# Side-chain replacements in a minibinder against a PIN domain protein

The starting design was a 94-residue helical minibinder aimed at a PIN domain-containing protein from Acidobacteriota. All structures and binding effects described here were computed, not measured.

Target: MSYFTYDTSVIISRKLADLPGLPGSFLMSAVVLMELTASARDDSERKLYERLFRQYQQDNSLIVPDDDDWLLASRILFWLTQGRRRTARGKLKRMPTGAAQRMALDVLIAVSARRWKATVVTENYDDFKAIQRYCNTKVAKASDFFRRR

Starting design: NKKLVRELNKMYKDAKRILTKILISYGYSKKEAKRLAKKKVDKQQKKQDKILAEFLKQPGISEQEAKIFKKNQMLYLYLAIIEYRRELKAKRAQ

The two are predicted to dock like this:
């Protein structure tokens, strides 16, 4: 069975009309639920996200980073900071440390999904492609993923 | 598959109760809150039943696949409730 998970961008942007992309092989990222819960506008929304967390937890369908995932994530963030990008003039330029750190949650989502061999479906494909240079993770563009259905 | 359908129907019942409580907290009467919650959840269930019908066409659905499917249906139902709730708050702010 092929597993997949969504990053936060997919959950925020996708409507129920896109439901054909949710077969019985979907797993929930605990990092994504953390982001959603933190973004709740009041206690009522927070409680709904917590009910979802408990349901995925009870059925062992919650993707949770382990200690090795945290260590790998720290390495990837370091490598993203040291990574160089060509400018329009071809000059190599290092990414600022703050830019790499803003990707910390995306890195955790990608790294933790690896143990399940789950494909990360995202609206932020380029960010996950950058992470993919440093870890063996599967990534799918949301537009491609939902179109195949 | 009867177990999955029964569990989903319980999920929709629970959602109506939750949304009713939210609407009461917005100042709706108990009667009107129940009516609006039923209307919204029933409309959402019609949309999600189409996906349930396609899911049930698969041969040999395992217990684990059914549990995952139920959780995904719960995710979409809760997101729809959150969206509806935010729409109502935006309307009241006008």
């Amino acid at each position: 069975m092929s597993y997949f998970t969504y990053d936060t961008s997919v959950i925020i942007s996708r409507k129920l009309a896109d439901l054909p992309g949710l077969p019985g092989s979907f797993l929930m990222s605990a990092v994504v639920l953390m982001e959603l819960t933190a973004s709740a506008r009041d206690d009522s929304e927070r409680k709904l996200y917590e009910r979802l967390f408990r349901q995925y937890q009870q059925d062992n369908s919650l993707i949770v980073p382990d200690d090795d995932d945290w260590l790998l994530a720290s390495r990837i963030l370091f490598w993203l900071t040291q990574g160089r990008r060509r400018t329009a003039r071809g000059k190599l330029k290092r990414m600022p440390t703050g830019a790499a750190q803003r990707m910390a949650l995306d890195v955790l989502i990608a790294v933790s999904a690896r143990r399940w061999k789950a494909t990360v479906v995202t609206e932020n494909y380029d960010d996950f492609k950058a992470i993919q240079r440093y870890c063996n993770t599967k990534v799918a563009k949301a537009s491609d993923f939902f179109r195949r259905r | 598959n009867k177990k999955l359908v029964r569990e989903l129907n319980k999920m929709y019942k629970d959602a109506k109760r939750i949304l009713t409580k939210i609407l009461i907290s917005y100042g709706y009467s108990k009667k009107e809150a129940k009516r609006l919650a039923k209307k919204k959840v029933d409309k959402q269930q019609k949309k999600q039943d189409k996906i349930l019908a396609e899911f049930l066409k698969q041969p040999g659905i395992s217990e684990q696949e059914a549990k995952i499917f139920k959780k995904n249906q719960m995710l979409y139902l809760y997101l729809a409730i959150i969206e509806y709730r935010r729409e109502l708050k935006a309307k009241r702010a006008q």

The binder's third helix made most of the contacts. Its Leu75, Tyr76, Tyr78 and Leu79 lay against a largely hydrophobic target surface that included Leu16, Phe26, Met28 and Leu52. On one side, binder Lys71 paired with target Asp59; on the other, binder Arg85, Arg86 and Lys89 met target Asp42 and Glu45.

## 1. L75Q/Y76W

In helix 3, binder Leu75 rested on target Phe26, Met28 and Leu52, and binder Tyr76 on target Leu16 and Leu19.

The mutant was predicted to bind far less tightly than the starting design, and no reliable pose emerged. A polar glutamine probably suited the greasy patch poorly, although the bulky tryptophan may also have contributed.

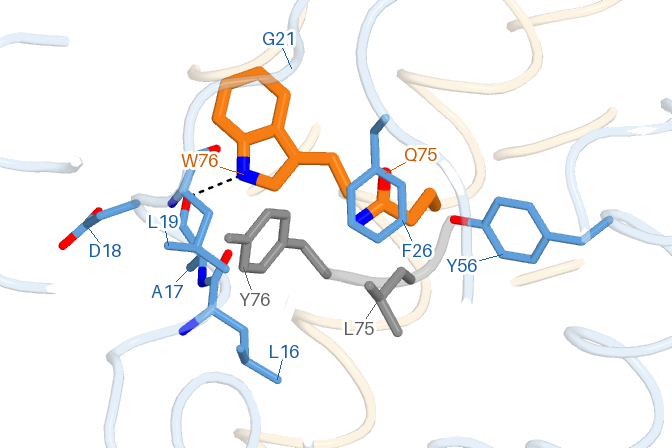
L75Q/Y76W near target Leu16, Leu19 and Phe26, with old side chains gray, new ones orange and target residues blue. Dashes in these pictures mark polar contacts in a single prediction; the description keeps to bonds found in a majority of the models.

## 2. E32K/L75F/Y78V

Binder Glu32, in helix 2, had no lasting target contact. Leu75 sat on the hydrophobic patch, while Tyr78 lay against target Leu48, Arg51 and Leu52 and hydrogen-bonded to that arginine.

Binding was expected to increase, making this the best design so far. The pose shifted, and Phe75 kept the leucine's partners while also reaching target Tyr6, Ile11 and Leu22. Val78 met target Leu48, Tyr49 and Leu52, and Lys32 stayed off the interface. The ring plausibly filled the patch more fully, but no replacement was tested alone. All three were carried forward.

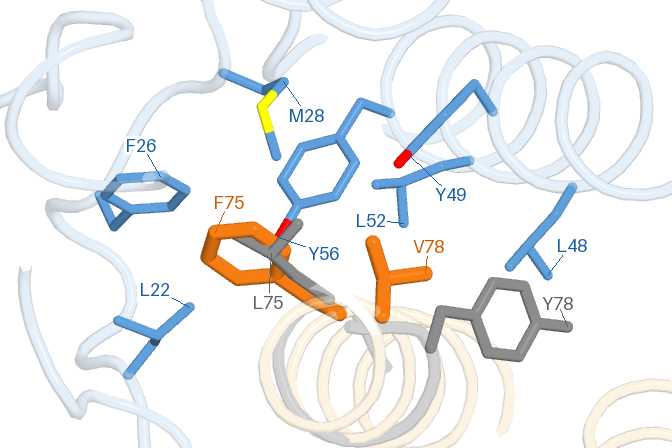
L75F and Y78V with target Leu22, Phe26, Met28, Leu48, Tyr49 and Leu52.

## 3. D14E

Binder Asp14, in helix 1, formed a salt bridge with target Arg51.

The D14E form was predicted to perform far worse than the best design so far. Glu14 kept the bridge, and small contacts elsewhere came and went. These changes did not explain so large a drop.

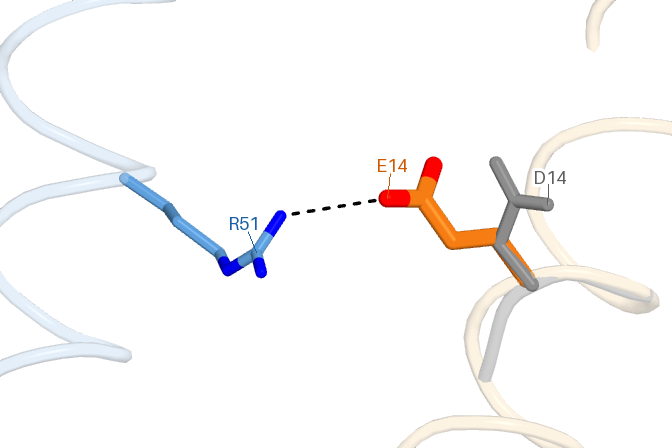
D14E beside target Arg51, with the old binder laid onto the new pose.

## 4. S25D/K71F/V78P

Binder Ser25, in helix 1, hydrogen-bonded to target Arg41. Lys71 lay along target Gln55 and Tyr56, paired with Asp59 and hydrogen-bonded to Ser61. Val78 touched target Leu48, Tyr49 and Leu52.

The modelled complex was far weaker than that of the best design so far. In a shifted pose, Asp25 lost contact, Phe71 touched only target Asp59, and Pro78 only target Leu48. Lost polar bonds and a proline disturbing the main binding helix were both plausible causes.

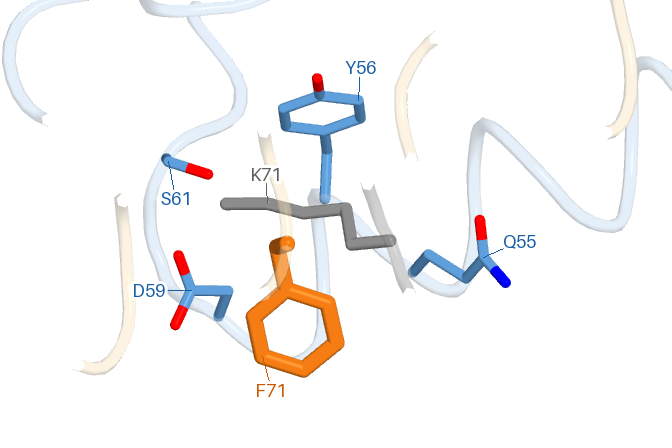
K71F with target Gln55, Tyr56, Asp59 and Ser61.

## 5. D14L/R17K/Q44E

Binder Asp14 paired with target Arg51, and nearby Arg17 grazed target Ser44. In helix 2, binder Gln44 hydrogen-bonded to the backbone of target Ala17.

Binding was expected to decrease relative to the best design so far. Leu14 only brushed target Leu48 and Arg51, Lys17 had no stable partner, and Glu44 just reached target Leu16. Giving up a salt bridge and a hydrogen bond for so little packing may have been the cost.

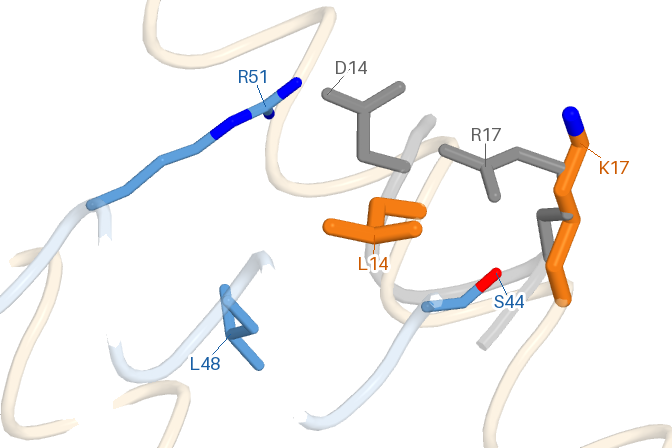
D14L and R17K near target Ser44, Leu48 and Arg51.

## 6. A80W/E83D/R86T

Late in helix 3, binder Ala80 grazed target Ala17, and Glu83 leaned on target Lys15. Binder Arg86 touched target Ser13 and hydrogen-bonded to the backbone of Ile12.

This form was predicted to fare worse than the best design so far. Neither Trp80 nor Asp83 held a target contact, while Thr86 hydrogen-bonded to target Arg41. The shorter side chains at 83 and 86 probably could not reach their former partners.

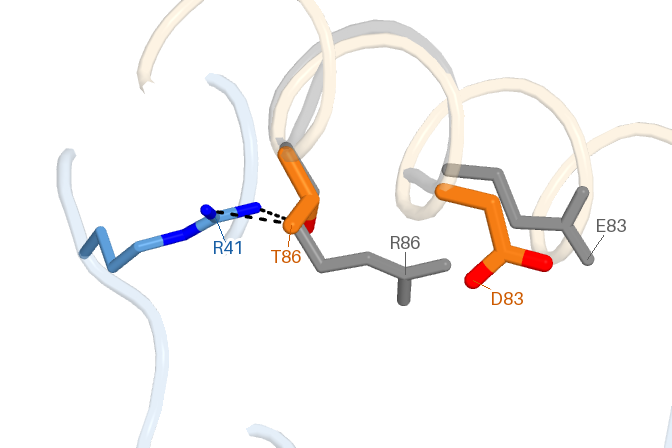
R86T and E83D with target Arg41, the old binder laid onto the new pose.

## 7. I82E

Binder Ile82, in helix 3, rested against target Leu36.

The mutant was predicted to bind far less tightly than the best design so far, with no dependable pose. This lone replacement likely pushed a charge against a hydrophobic surface, close to the target's own acidic Glu45.

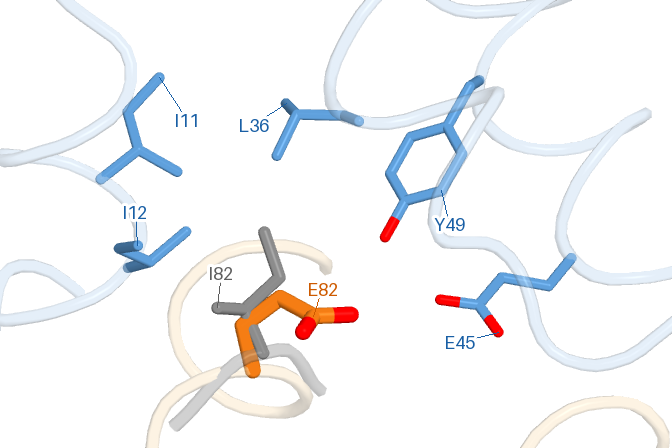
I82E laid onto the earlier design's pose, with target Ile11, Ile12, Leu36, Glu45 and Tyr49.

## 8. I22A/F75E

Binder Ile22, in helix 1, touched target Glu45. Binder Phe75 nestled among target Tyr6, Ile11, Leu22, Phe26, Met28 and Leu52.

Binding was expected to fall far below that of the best design so far, and the binder could not be placed with confidence. A carboxylate is costly to bury, so Glu75 was the likelier culprit, echoing the glutamine in mutant 1. Trimming Ile22 may have added to the loss.

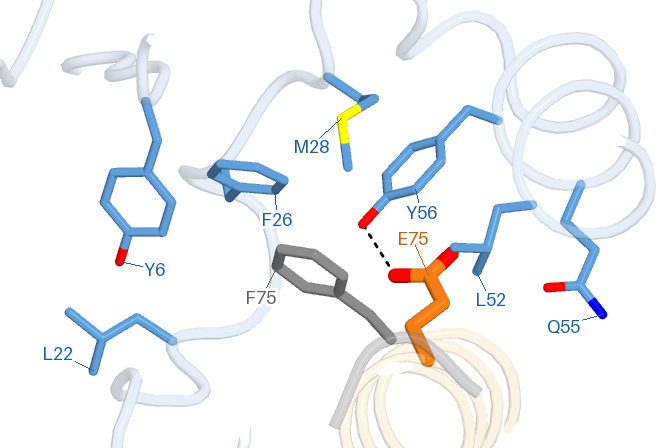
F75E with target Tyr6, Leu22, Phe26, Met28, Leu52 and Tyr56.

## 9. M11Q

Binder Met11, in helix 1, made no consistent contact with the target.

The M11Q form performed worse in the predictions than the best design so far. Gln11 merely skimmed target Gln55, while binder Ile18, Met74 and Tyr76 each lost some packing. Methionine may have supported the binder's own fold, but the contacts left the cause unclear.

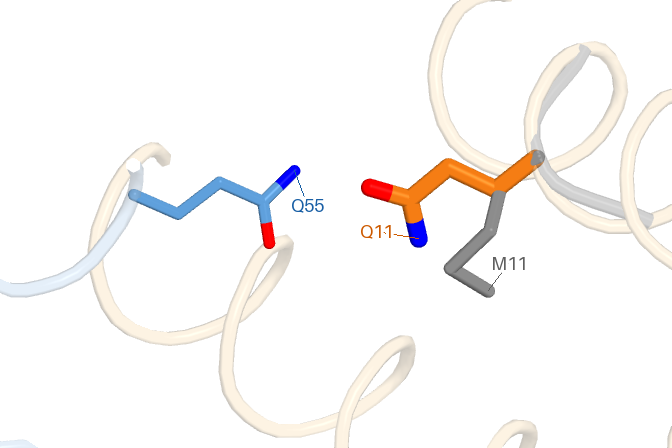
M11Q near target Gln55, with the old binder laid onto the new pose.

## 10. K21T/N72V/R86Y

Binder Lys21, in helix 1, hydrogen-bonded to target Ser44, and Asn72 lightly touched target Leu22 and Tyr56. Binder Arg86 engaged target Ile12 and Ser13.

The mutant was computed to bind far less tightly than the best design so far and gave no trustworthy pose. Threonine and valine favor helices less than many residues do, and polar contacts may have been lost, but the blame could not be assigned.

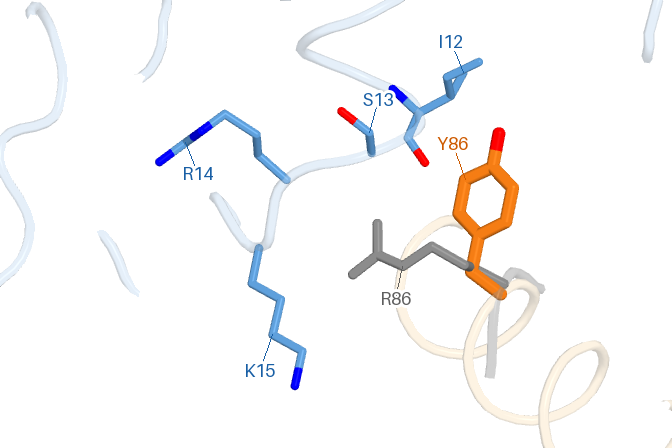
R86Y laid onto the earlier design's pose, with target Ile12, Ser13, Arg14 and Lys15.

## 11. M11W/E83M

Binder Met11 had no regular target partner, and Glu83 lay against target Lys15.

Binding was expected to decrease relative to the best design so far. Trp11 reached target Leu48 and Arg51, and Met83 met target Arg14, but the salt bridge from binder Lys47 to target Asp18 disappeared. As in mutant 9, binder Met74 and Tyr76 lost packing, suggesting that replacing Met11 unsettled the fit.

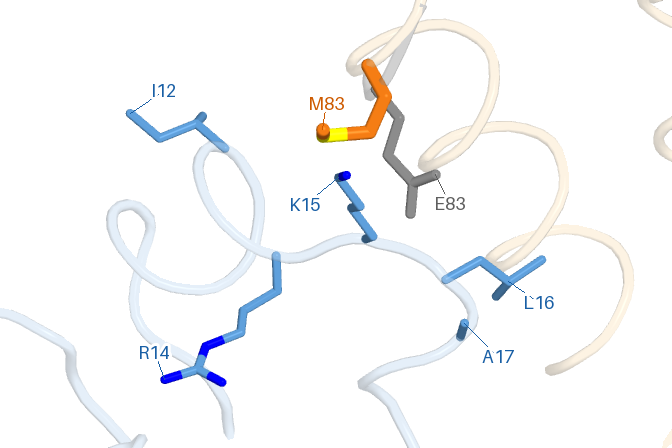
E83M with target Ile12, Arg14, Lys15 and Leu16.

## 12. K71S/Y76K

Binder Lys71 contacted target Gln55, Tyr56, Asp59 and Ser61. Binder Tyr76 covered target Ala17 and the loop from Leu19 to Leu22, hydrogen-bonding to the Leu22 backbone.

This form was predicted to perform far better and became the best design so far. The pose shifted, with Ser71 making a backbone hydrogen bond to target Tyr56 and further hydrogen bonds to Asp59 and Ser61. Lys76 bonded to the backbones of target Leu16 and Leu19.

A small serine may have let the helix settle closer, while lysine's amine suited exposed backbone carbonyls. Their separate effects were unknown, and both were carried forward.

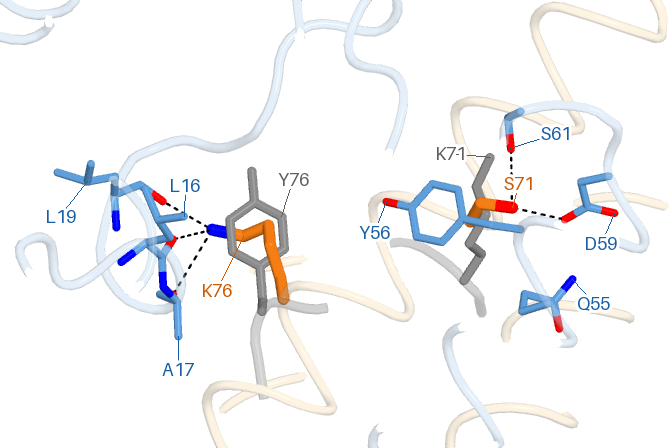
K71S/Y76K with target Leu16, Leu19, Tyr56, Asp59 and Ser61.

## 13. R85S

Binder Arg85, late in helix 3, formed salt bridges with target Asp42 and Glu45.

The mutant was predicted to bind more tightly and was kept as the best design so far. Ser85 made no lasting contact, but binder Tyr26 gained a hydrogen bond to target Asp42 and binder Lys76 packed against target Ala17. Binder Ser71 lost its bond to target Ser61. Perhaps the arginine had been redundant or crowded, since binder Arg86 and Lys89 served the same acidic pair.

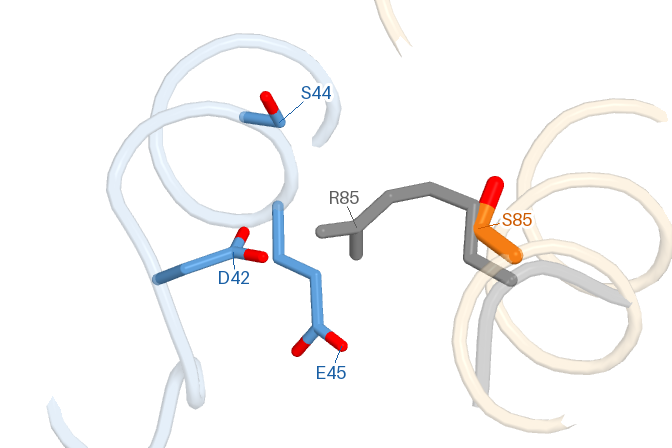
R85S with target Asp42, Ser44 and Glu45.

## 14. I51H

Binder Ile51, in helix 2, rested on target Pro20 and Gly21.

Binding was expected to stay about level with the best design so far, so the replacement was not kept. His51 touched only target Gly21, suggesting that this loop contact tolerated some change.

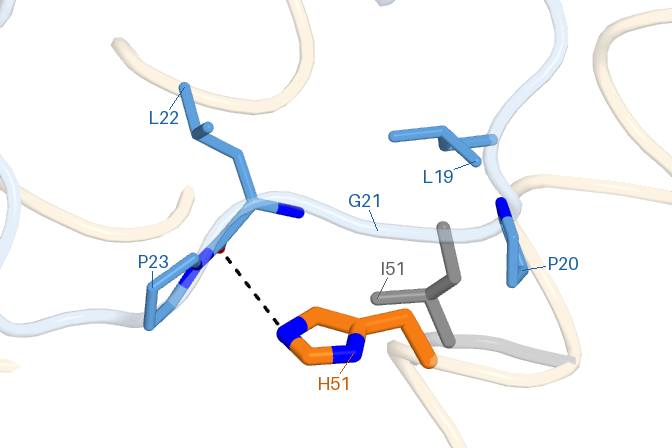
I51H beside the target loop from Leu19 to Pro23.

## 15. E83Y/K89A

Binder Glu83 paired with target Lys15 but also sat near the like-charged Asp18. Binder Lys89 paired with target Asp42.

This form was predicted to perform on a par with the best design so far and was not kept. Tyr83 hydrogen-bonded to the backbone of target Ile11, and Ala89 lost contact. The new bond and relief from repulsion may have offset the missing salt bridges.

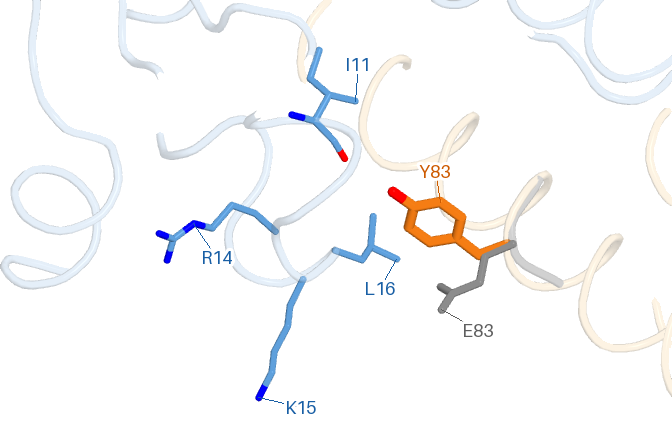
E83Y with target Ile11, Arg14, Lys15 and Leu16.

## The resulting design and what the target wants

The overall best was mutant 13, carrying E32K/K71S/L75F/Y76K/Y78V/R85S. It had a confidently modelled interface and was predicted to bind far better than the starting design.

Final design: NKKLVRELNKMYKDAKRILTKILISYGYSKKKAKRLAKKKVDKQQKKQDKILAEFLKQPGISEQEAKIFKSNQMFKLVLAIIEYSRELKAKRAQ

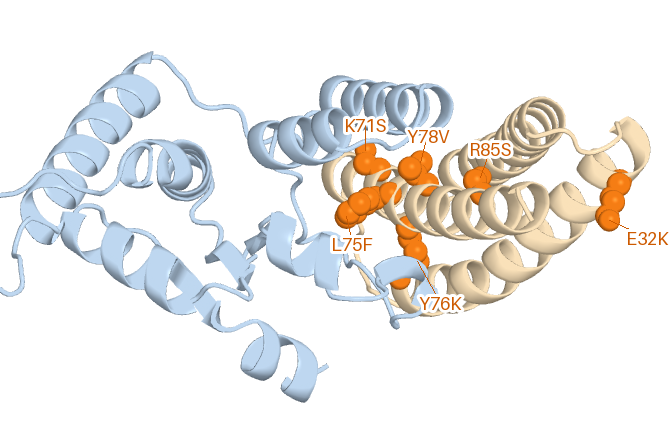
The whole final complex, with the target pale blue, the binder pale orange and side chains that differ from the start as orange spheres.

The predictions favored a hydrophobic face on binder helix 3. Phe75 filled the target patch around Leu22, Phe26, Met28 and Leu52, supported by Val78 and Ile82 near target Leu48 and Tyr49. Around that face, they favored hydrogen bonding: a small Ser71 by target Tyr56 and Asp59, Asn72 by the backbone of target Pro23 and Phe26, and Lys76 by that of target Leu16 and Leu19. Several of these preferences came from grouped replacements.

Salt bridges at the edge seemed less important, and serine was preferred to arginine at 85. The predictions argued against polar or charged residues at 75, an acid at 82, probably proline within helix 3, and the replacements tried at Met11 and Asp14.